The starting design is a 126-residue nanobody that sits against helices and adjoining loops of a carrier domain-containing protein from a Myxococcales bacterium. All structures and outcomes here are computed predictions, plausible but untested by experiment.

Target: MNELDKVALEALAARVAREPSALVPEQRLEEDLRLGSKGLFLLALEVGDALGRVMTFDALATIRTVGDFMALVRSAPTDDEAFQGEPVPSLVPSFVAASSG

Starting nanobody: EVQLQASGGGLVQAGGSLRLSCAASGRTSSLYLMAWFRQAPGKEREFVTAIWLKVGVTSYTDSVKGRFTISRDNAKNTVYLEMNSLKPEDTAVYYCATGLDDRIGPPENPSDYEYWGQGTQVTVSS

In silico complex, binder last:
């Protein structure tokens, strides 16, 4: 089990009051583990912060099971990757546009 | 294209209370996080509190926990900051801020917020 999986699984286990070894991918977060949307959000915030990875509300809305959450964590970009390619808006106004690409 | 209007500041004695409001207008259906920051004279702007609008989860800086409460009225696109047990060190201009990004992350960094209100002065006399 890699470090991503360990951090995510231990955080989930703590929130649902289970041993990590008792969690299996098929368990449903809300119905089986009683982890509702607020708890799932807090879990995502905690795990994303600990791992330096970015999850989104839209991605979280698709999560139903332990396995879904683990897959989301594995696929989430790092903070650096998530900000790649985003233009930084100019904080200084320009009234005369130079040639821009 | 979101505009934020902060209001409710004023002068109050230490131990007193104030309620700030931050009303959002424009493209408000895509707001995920609203926060309050404050800036005292000669200091950097610092995080006070935030609320994630979709889930109602809140975060507070340590110095205001138990004294300040953030809340939301999504029907009015407004957040409130109830400030109790005010201290002279709470004196600052209070700014509300928001972003349209649905990313989940710590709320404390002002560079993560795209839209800012004009601020409202809170002055706490000793």
């Amino acid at each position: 089990m890699n470090e991503l999986d360990k951090v995510a699984l231990e955080a989930l286990a703590a929130r649902v009051a289970r041993e990590p070894s008792a969690l299996v991918p098929e368990q449903r977060l809300e119905e089986d583990l009683r982890l509702g949307s607020k708890g799932l959000f807090l879990l995502a915030l905690e795990v994303g912060d600990a791992l330096g990875r970015v999850m989104t509300f839209d991605a979280l809305a698709t999560i139903r099971t332990v396995g879904d959450f683990m897959a989301l964590v594995r696929s989430a970009p790092t903070d650096d990757e998530a900000f790649q390619g985003e233009p930084v808006p100019s904080l200084v106004p320009s009234f005369v546009a130079a040639s821009s690409g | 294209e979101v505009q934020l209007q902060a209001s409710g500041g004023g002068l109050v004695q230490a131990g007193g209370s104030l309620r700030l409001s931050c009303a959002a207008s424009g493209r408000t259906s895509s707001l995920y996080l609203m926060a309050w920051f404050r800036q005292a004279p000669g200091k950097e702007r610092e995080f006070v509190t935030a609320i994630w609008l979709k889930v109602g989860v809140t975060s507070y800086t340590d110095s205001v926990k138990g004294r300040f409460t953030i809340s939301r009225d999504n029907a009015k696109n407004t957040v409130y900051l109830e400030m109790n047990s005010l201290k002279p060190e709470d004196t600052a201009v209070y700014y509300c801020a928001t972003g349209l990004d649905d990313r989940i992350g710590p709320p404390e960094n002002p560079s993560d917020y795209e839209y800012w209100g004009q601020g409202t002065q809170v002055t706490v006399s000793s």

Residues are numbered sequentially along each chain, not by an antibody scheme. Tyr32 in the nanobody's CDR1 rests on the target's Phe57, while Trp52, Val55 and Val57 in CDR2 together cover the target's Lys38, Phe41, Leu42, Leu45 and Phe57. CDR3 contributes Asp102, Arg103, Ile104 and Pro106. Each step makes one swap in the nanobody and is compared with the current lead, initially this design.

The first swap is Gly56→Leu, in CDR2, where the glycine grazes the target's Lys38. The result is a far poorer predicted binder, with no reliable pose. A bulky, greasy side chain may be ill suited to a spot beside a charged lysine.

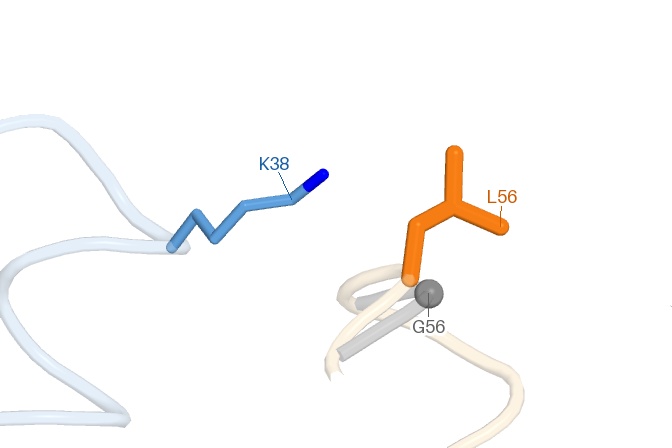
Gly56→Leu overlaid on the earlier pose near target Lys38, with the old residue gray, the new orange and target residues blue. Throughout, dashed lines are the polar contacts of just the one model drawn; the discussion ignores those that don't recur across predictions.

Pro106→Asn replaces a CDR3 residue that lies against the target's Asp49. This is a much poorer predicted binder, and the model cannot place it with confidence. Proline restricts the backbone, so its ring probably helps hold the loop in shape.

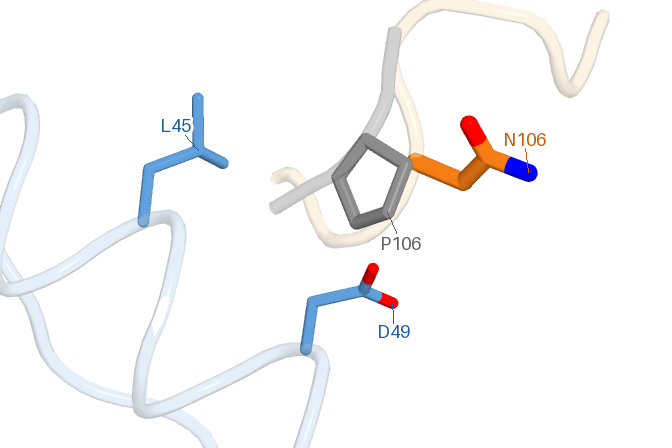
Pro106→Asn on the earlier pose, with target Leu45 and Asp49.

Ile104→Leu alters a CDR3 residue nestled among the target's Phe41, Ala44, Leu45, Met55, Thr56, Phe57 and Leu60, with a backbone hydrogen bond to Met55. It makes a poorer predicted binder. Leucine keeps the bond but loses Ala44 and Leu45. The nanobody's Trp52 and Asp102 stop packing on target Phe57, though its Lys54 starts to, and its Pro106 leaves Asp49. The two side chains are the same size, so the position of the branch likely matters.

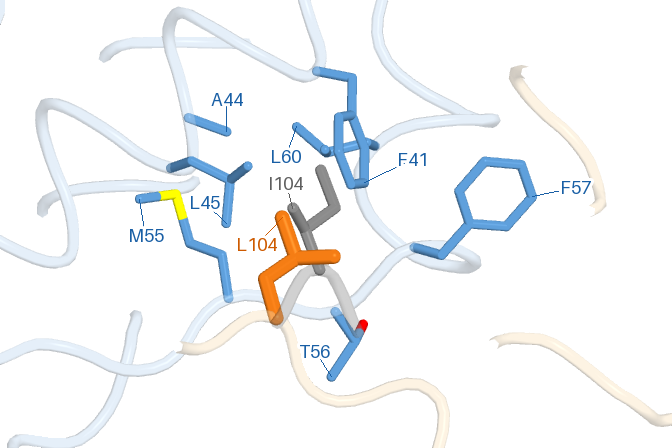
Ile104→Leu among target residues including Phe41, Ala44, Leu45 and Met55.

Next comes Asp102→Leu. The aspartate touches the target's Thr56 and Phe57 and hydrogen-bonds to the backbones of Phe57 and Asp58, though it sits near Asp58's like charge. The variant is a far poorer predicted binder and finds no dependable pose. Leucine's side chain cannot hydrogen-bond, which probably costs more than removing the repulsion gains.

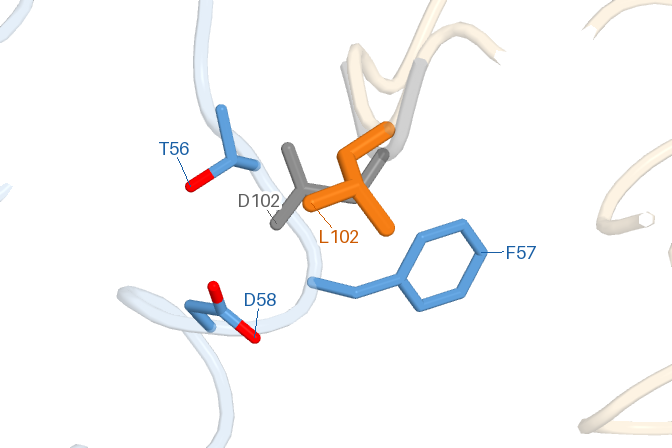
Asp102→Leu beside target Thr56, Phe57 and Asp58.

Ile104→Val trims one carbon from the residue in the hydrophobic pocket between the target's Phe41 and Met55. As a predicted binder, it is about level with the lead, which stays. The pose shifts, and valine keeps Ala44, Leu45 and the backbone bond while losing Phe57 and Leu60; a few neighboring contacts change too. Valine branches at the beta carbon, as isoleucine does, which may explain why it is tolerated better than leucine.

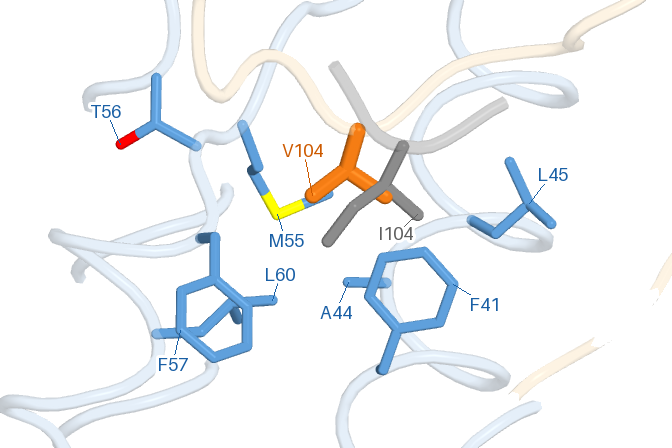
Ile104→Val among target residues including Ala44, Leu45, Phe57 and Leu60.

In CDR2, Val55→Gly removes a side chain that leans on the target's Phe41 and Phe57. A poorer predicted binder results. The nanobody adopts a different pose, with the glycine only skimming target Ala44, Leu45, Gly48, Asp49 and Arg53. Valine's contact with the two aromatic rings seems to help set the orientation.

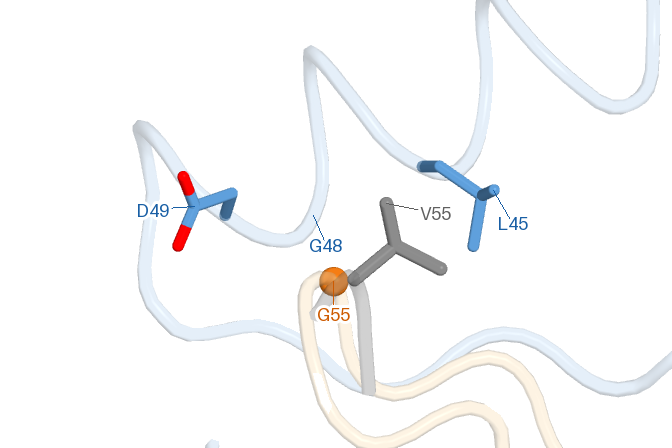
Val55→Gly near target Leu45, Gly48 and Asp49, with the old nanobody overlaid on the new pose.

Arg103→Asp reverses the charge of a CDR3 residue that lies along the target's Val54, Ala82 and Phe83 and hydrogen-bonds to the Ala82 backbone. This variant is a much poorer predicted binder, without a trustworthy pose. Aspartate is probably too short to span these contacts, and it brings negative charge toward an acidic target.

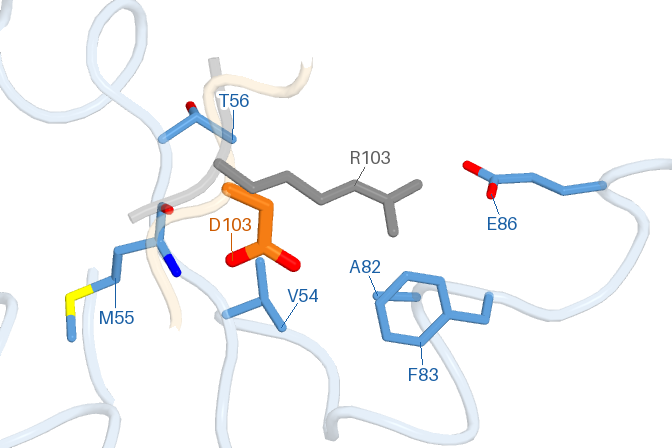
Arg103→Asp on the earlier pose, with target residues including Val54, Ala82, Phe83 and Glu86.

Arg103→Pro puts a ring in place of the same long reach toward target Ala82 and Phe83. It too is a far poorer predicted binder that cannot be placed reliably. Proline lacks arginine's length and hydrogen-bond donors, and may distort the backbone between the nanobody's Asp102 and Ile104.

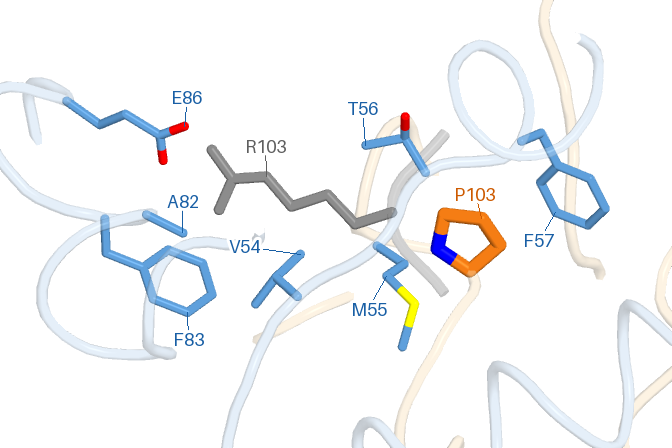
Arg103→Pro on the earlier pose, with target residues including Val54, Phe57, Ala82 and Phe83.

Glu114→Arg changes a CDR3 residue with no consistent hold on the target. The outcome is a far poorer predicted binder with no settled pose. Interface contacts do not explain this; the glutamate may support the loop's own conformation.

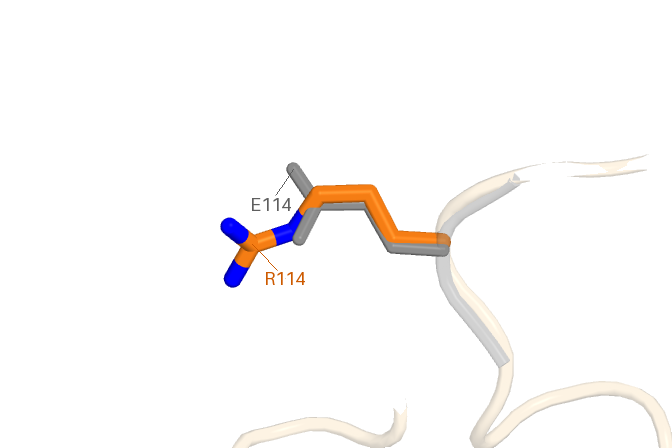
Glu114→Arg on the earlier pose, with no target residue near enough to draw.

Arg103→Tyr offers an aromatic side chain where arginine meets the target's Val54, Ala82 and Phe83. It is a poorer predicted binder. The pose moves, and tyrosine merely brushes target Phe41. Taken with aspartate and proline, this suggests that the site favors arginine's flexible reach, its positive charge, or both.

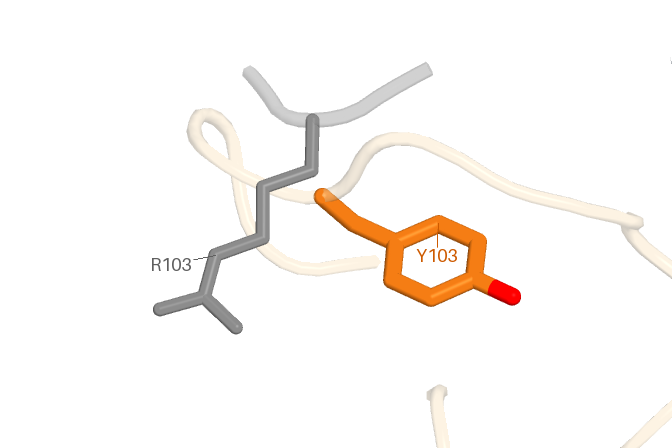
Arg103→Tyr with the old nanobody overlaid on the new pose and no target residue near enough to draw.

Ile104→Arg brings a charge to the position surrounded by the target's Phe41, Leu45, Met55 and Leu60. This gives a much poorer predicted binder, and no convincing pose emerges. Burying a long, charged side chain among nonpolar ones is likely costly.

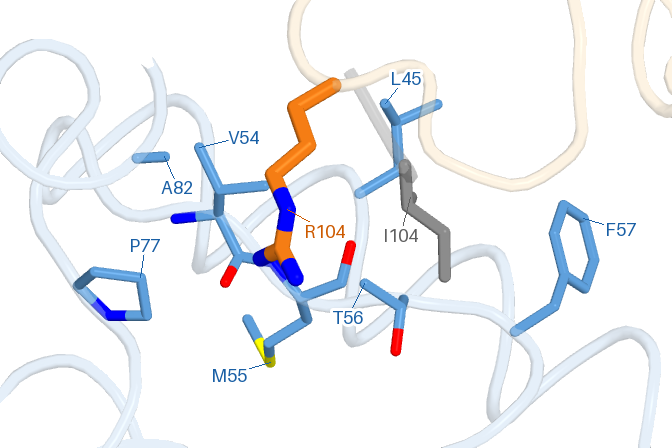
Ile104→Arg on the earlier pose, with target residues including Leu45, Val54, Met55 and Phe57.

With Ile104→Tyr, an aromatic ring replaces the isoleucine that reaches target Ala44 and Leu60. The design is a far poorer predicted binder whose placement is uncertain. The ring may be too large, and its hydroxyl may lack a partner.

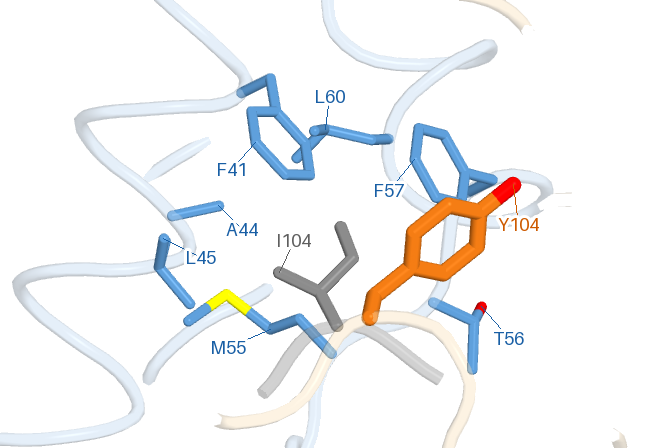
Ile104→Tyr on the earlier pose, with target residues including Phe41, Ala44, Leu45 and Leu60.

Ile104→Phe places a ring without that hydroxyl in the same pocket, beside target Phe41 and Phe57. Again the variant is a far poorer predicted binder with no reliable pose. Polarity alone therefore seems unable to explain tyrosine's result; the pocket appears to select for size and shape.

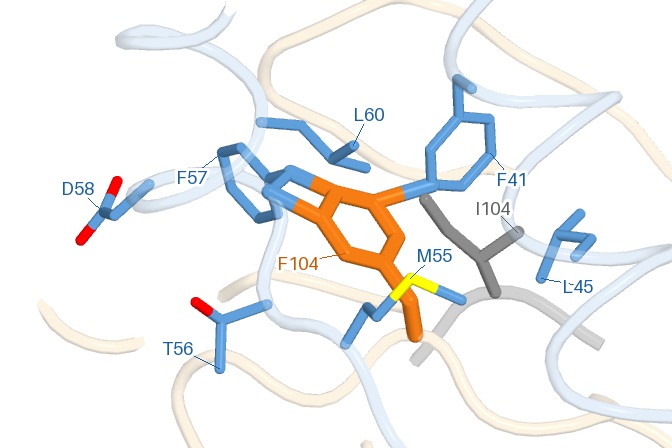
Ile104→Phe among target residues including Phe41, Leu45, Phe57 and Leu60.

Gly105→Arg adds a side chain at a CDR3 position that only grazes the target's Leu45. This is a better predicted binder and becomes the current lead. The arginine packs against target Phe83, and the nanobody's Pro106 gains Leu45, although its Arg103 no longer packs on Ala82. Arginine's flat, charged tip suits an aromatic face, and the added positive charge may complement the acidic target.

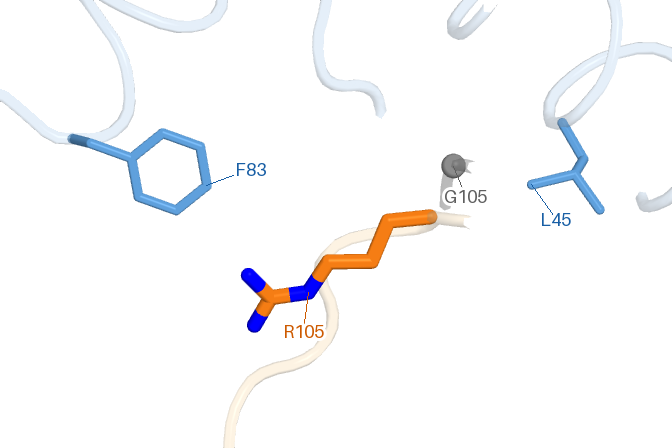
Gly105→Arg with target Leu45 and Phe83.

On this new background, Glu108→Thr changes a CDR3 residue that makes no lasting target contact. It is neither a better nor a poorer predicted binder to any clear degree, and is not carried forward. The pose shifts, but threonine finds no steady partner either, so the position seems to contribute little directly.

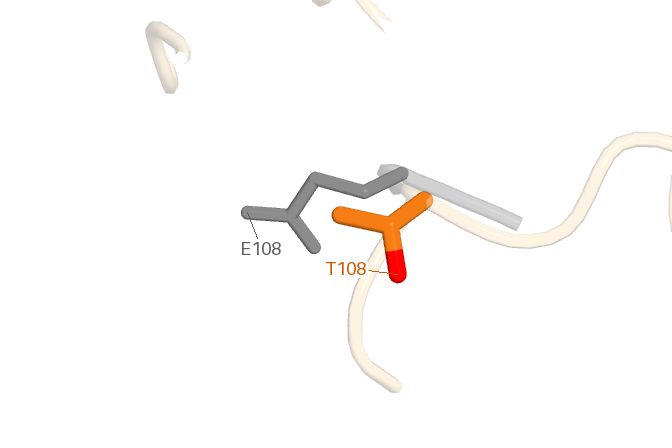
Glu108→Thr, with no target residue near enough to draw.

Gly56→Asp revisits the CDR2 glycine at the edge of the target's Lys38. The swap yields a better predicted binder, and the current lead now carries both Arg105 and Asp56. The pose shifts and the nanobody's Arg103 loses its packing on Phe83, while the aspartate still only grazes Lys38. The contacts do not account for the gain. Loose attraction to the lysine is plausible, and would fit the poor showing of leucine here in the starting design.

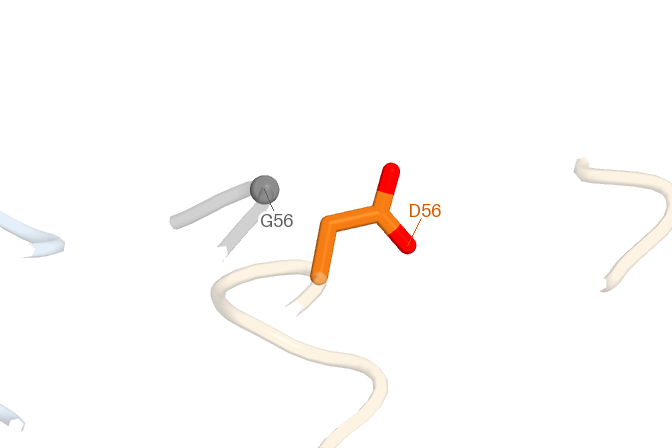
Gly56→Asp, with no target residue near enough to draw.

Arg105→Tyr replaces an arginine that, in the current lead, only lightly touches the target's Leu45 and Phe83. The variant is a much poorer predicted binder and has no dependable pose. Since glycine is tolerated here, lost contact seems an insufficient reason; a rigid ring may crowd a space that flexible arginine can bend through.

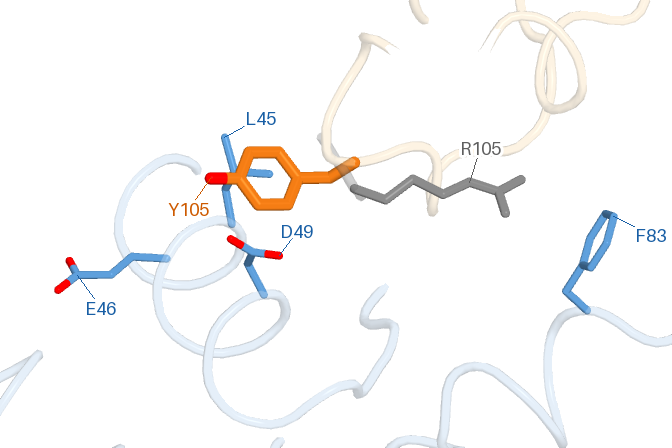
Arg105→Tyr on the earlier pose, with target Leu45, Glu46, Asp49 and Phe83.

Val57→Asp puts a charge on the CDR2 residue that rests against the target's Lys38, Phe41 and Leu42. It is a poorer predicted binder, so the lead stands. Aspartate forms a salt bridge with Lys38 and keeps Phe41, but loses Leu42. As the pose shifts, the nanobody's Trp52 leaves target Leu45 and its Val55 leaves Phe57. The salt bridge apparently does not repay the lost hydrophobic packing.

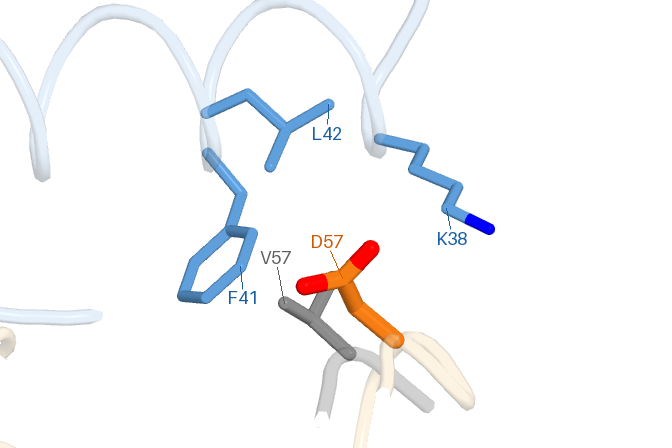
Val57→Asp with target Lys38, Phe41 and Leu42.

The best design overall combines Gly105→Arg and Gly56→Asp. It is a better predicted binder than the start, and its interface is modelled with confidence.

Final nanobody: EVQLQASGGGLVQAGGSLRLSCAASGRTSSLYLMAWFRQAPGKEREFVTAIWLKVDVTSYTDSVKGRFTISRDNAKNTVYLEMNSLKPEDTAVYYCATGLDDRIRPPENPSDYEYWGQGTQVTVSS

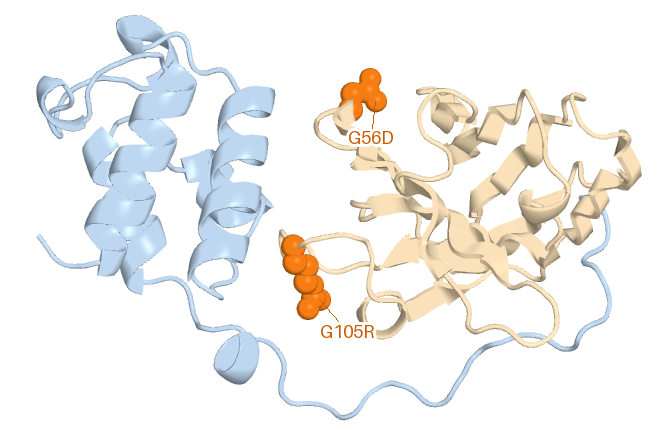
The final complex, with the target pale blue, the nanobody pale orange and the changed side chains, Asp56 and Arg105, as orange spheres.

The predictions favor a binder that covers the target's hydrophobic patch around Phe41, Leu45 and Phe57. At its center, nanobody position 104 needs a compact, beta-branched side chain, isoleucine or valine, with a backbone hydrogen bond to target Met55. Leucine fits less well, and aromatic rings or arginine fare much worse. The nanobody's Val55 and Val57 supply nonpolar cover that is best preserved, even when a salt bridge is on offer. Its Tyr32 and Trp52, never varied, and its Lys54 complete the packing on target Phe57.

Around this core, the predictions favor nanobody Asp102 for hydrogen bonding to the target backbone, Arg103 reaching toward target Val54 and Ala82, and Pro106 against target Asp49. The rim prefers arginine at nanobody position 105, near target Phe83, and aspartate at 56, near target Lys38. Avoid leucine at 56 or 102, tyrosine at 103 or 105, and aspartate or proline at 103. Avoid arginine at 114 as well: even a CDR3 residue with no steady target contact can matter greatly to predicted binding.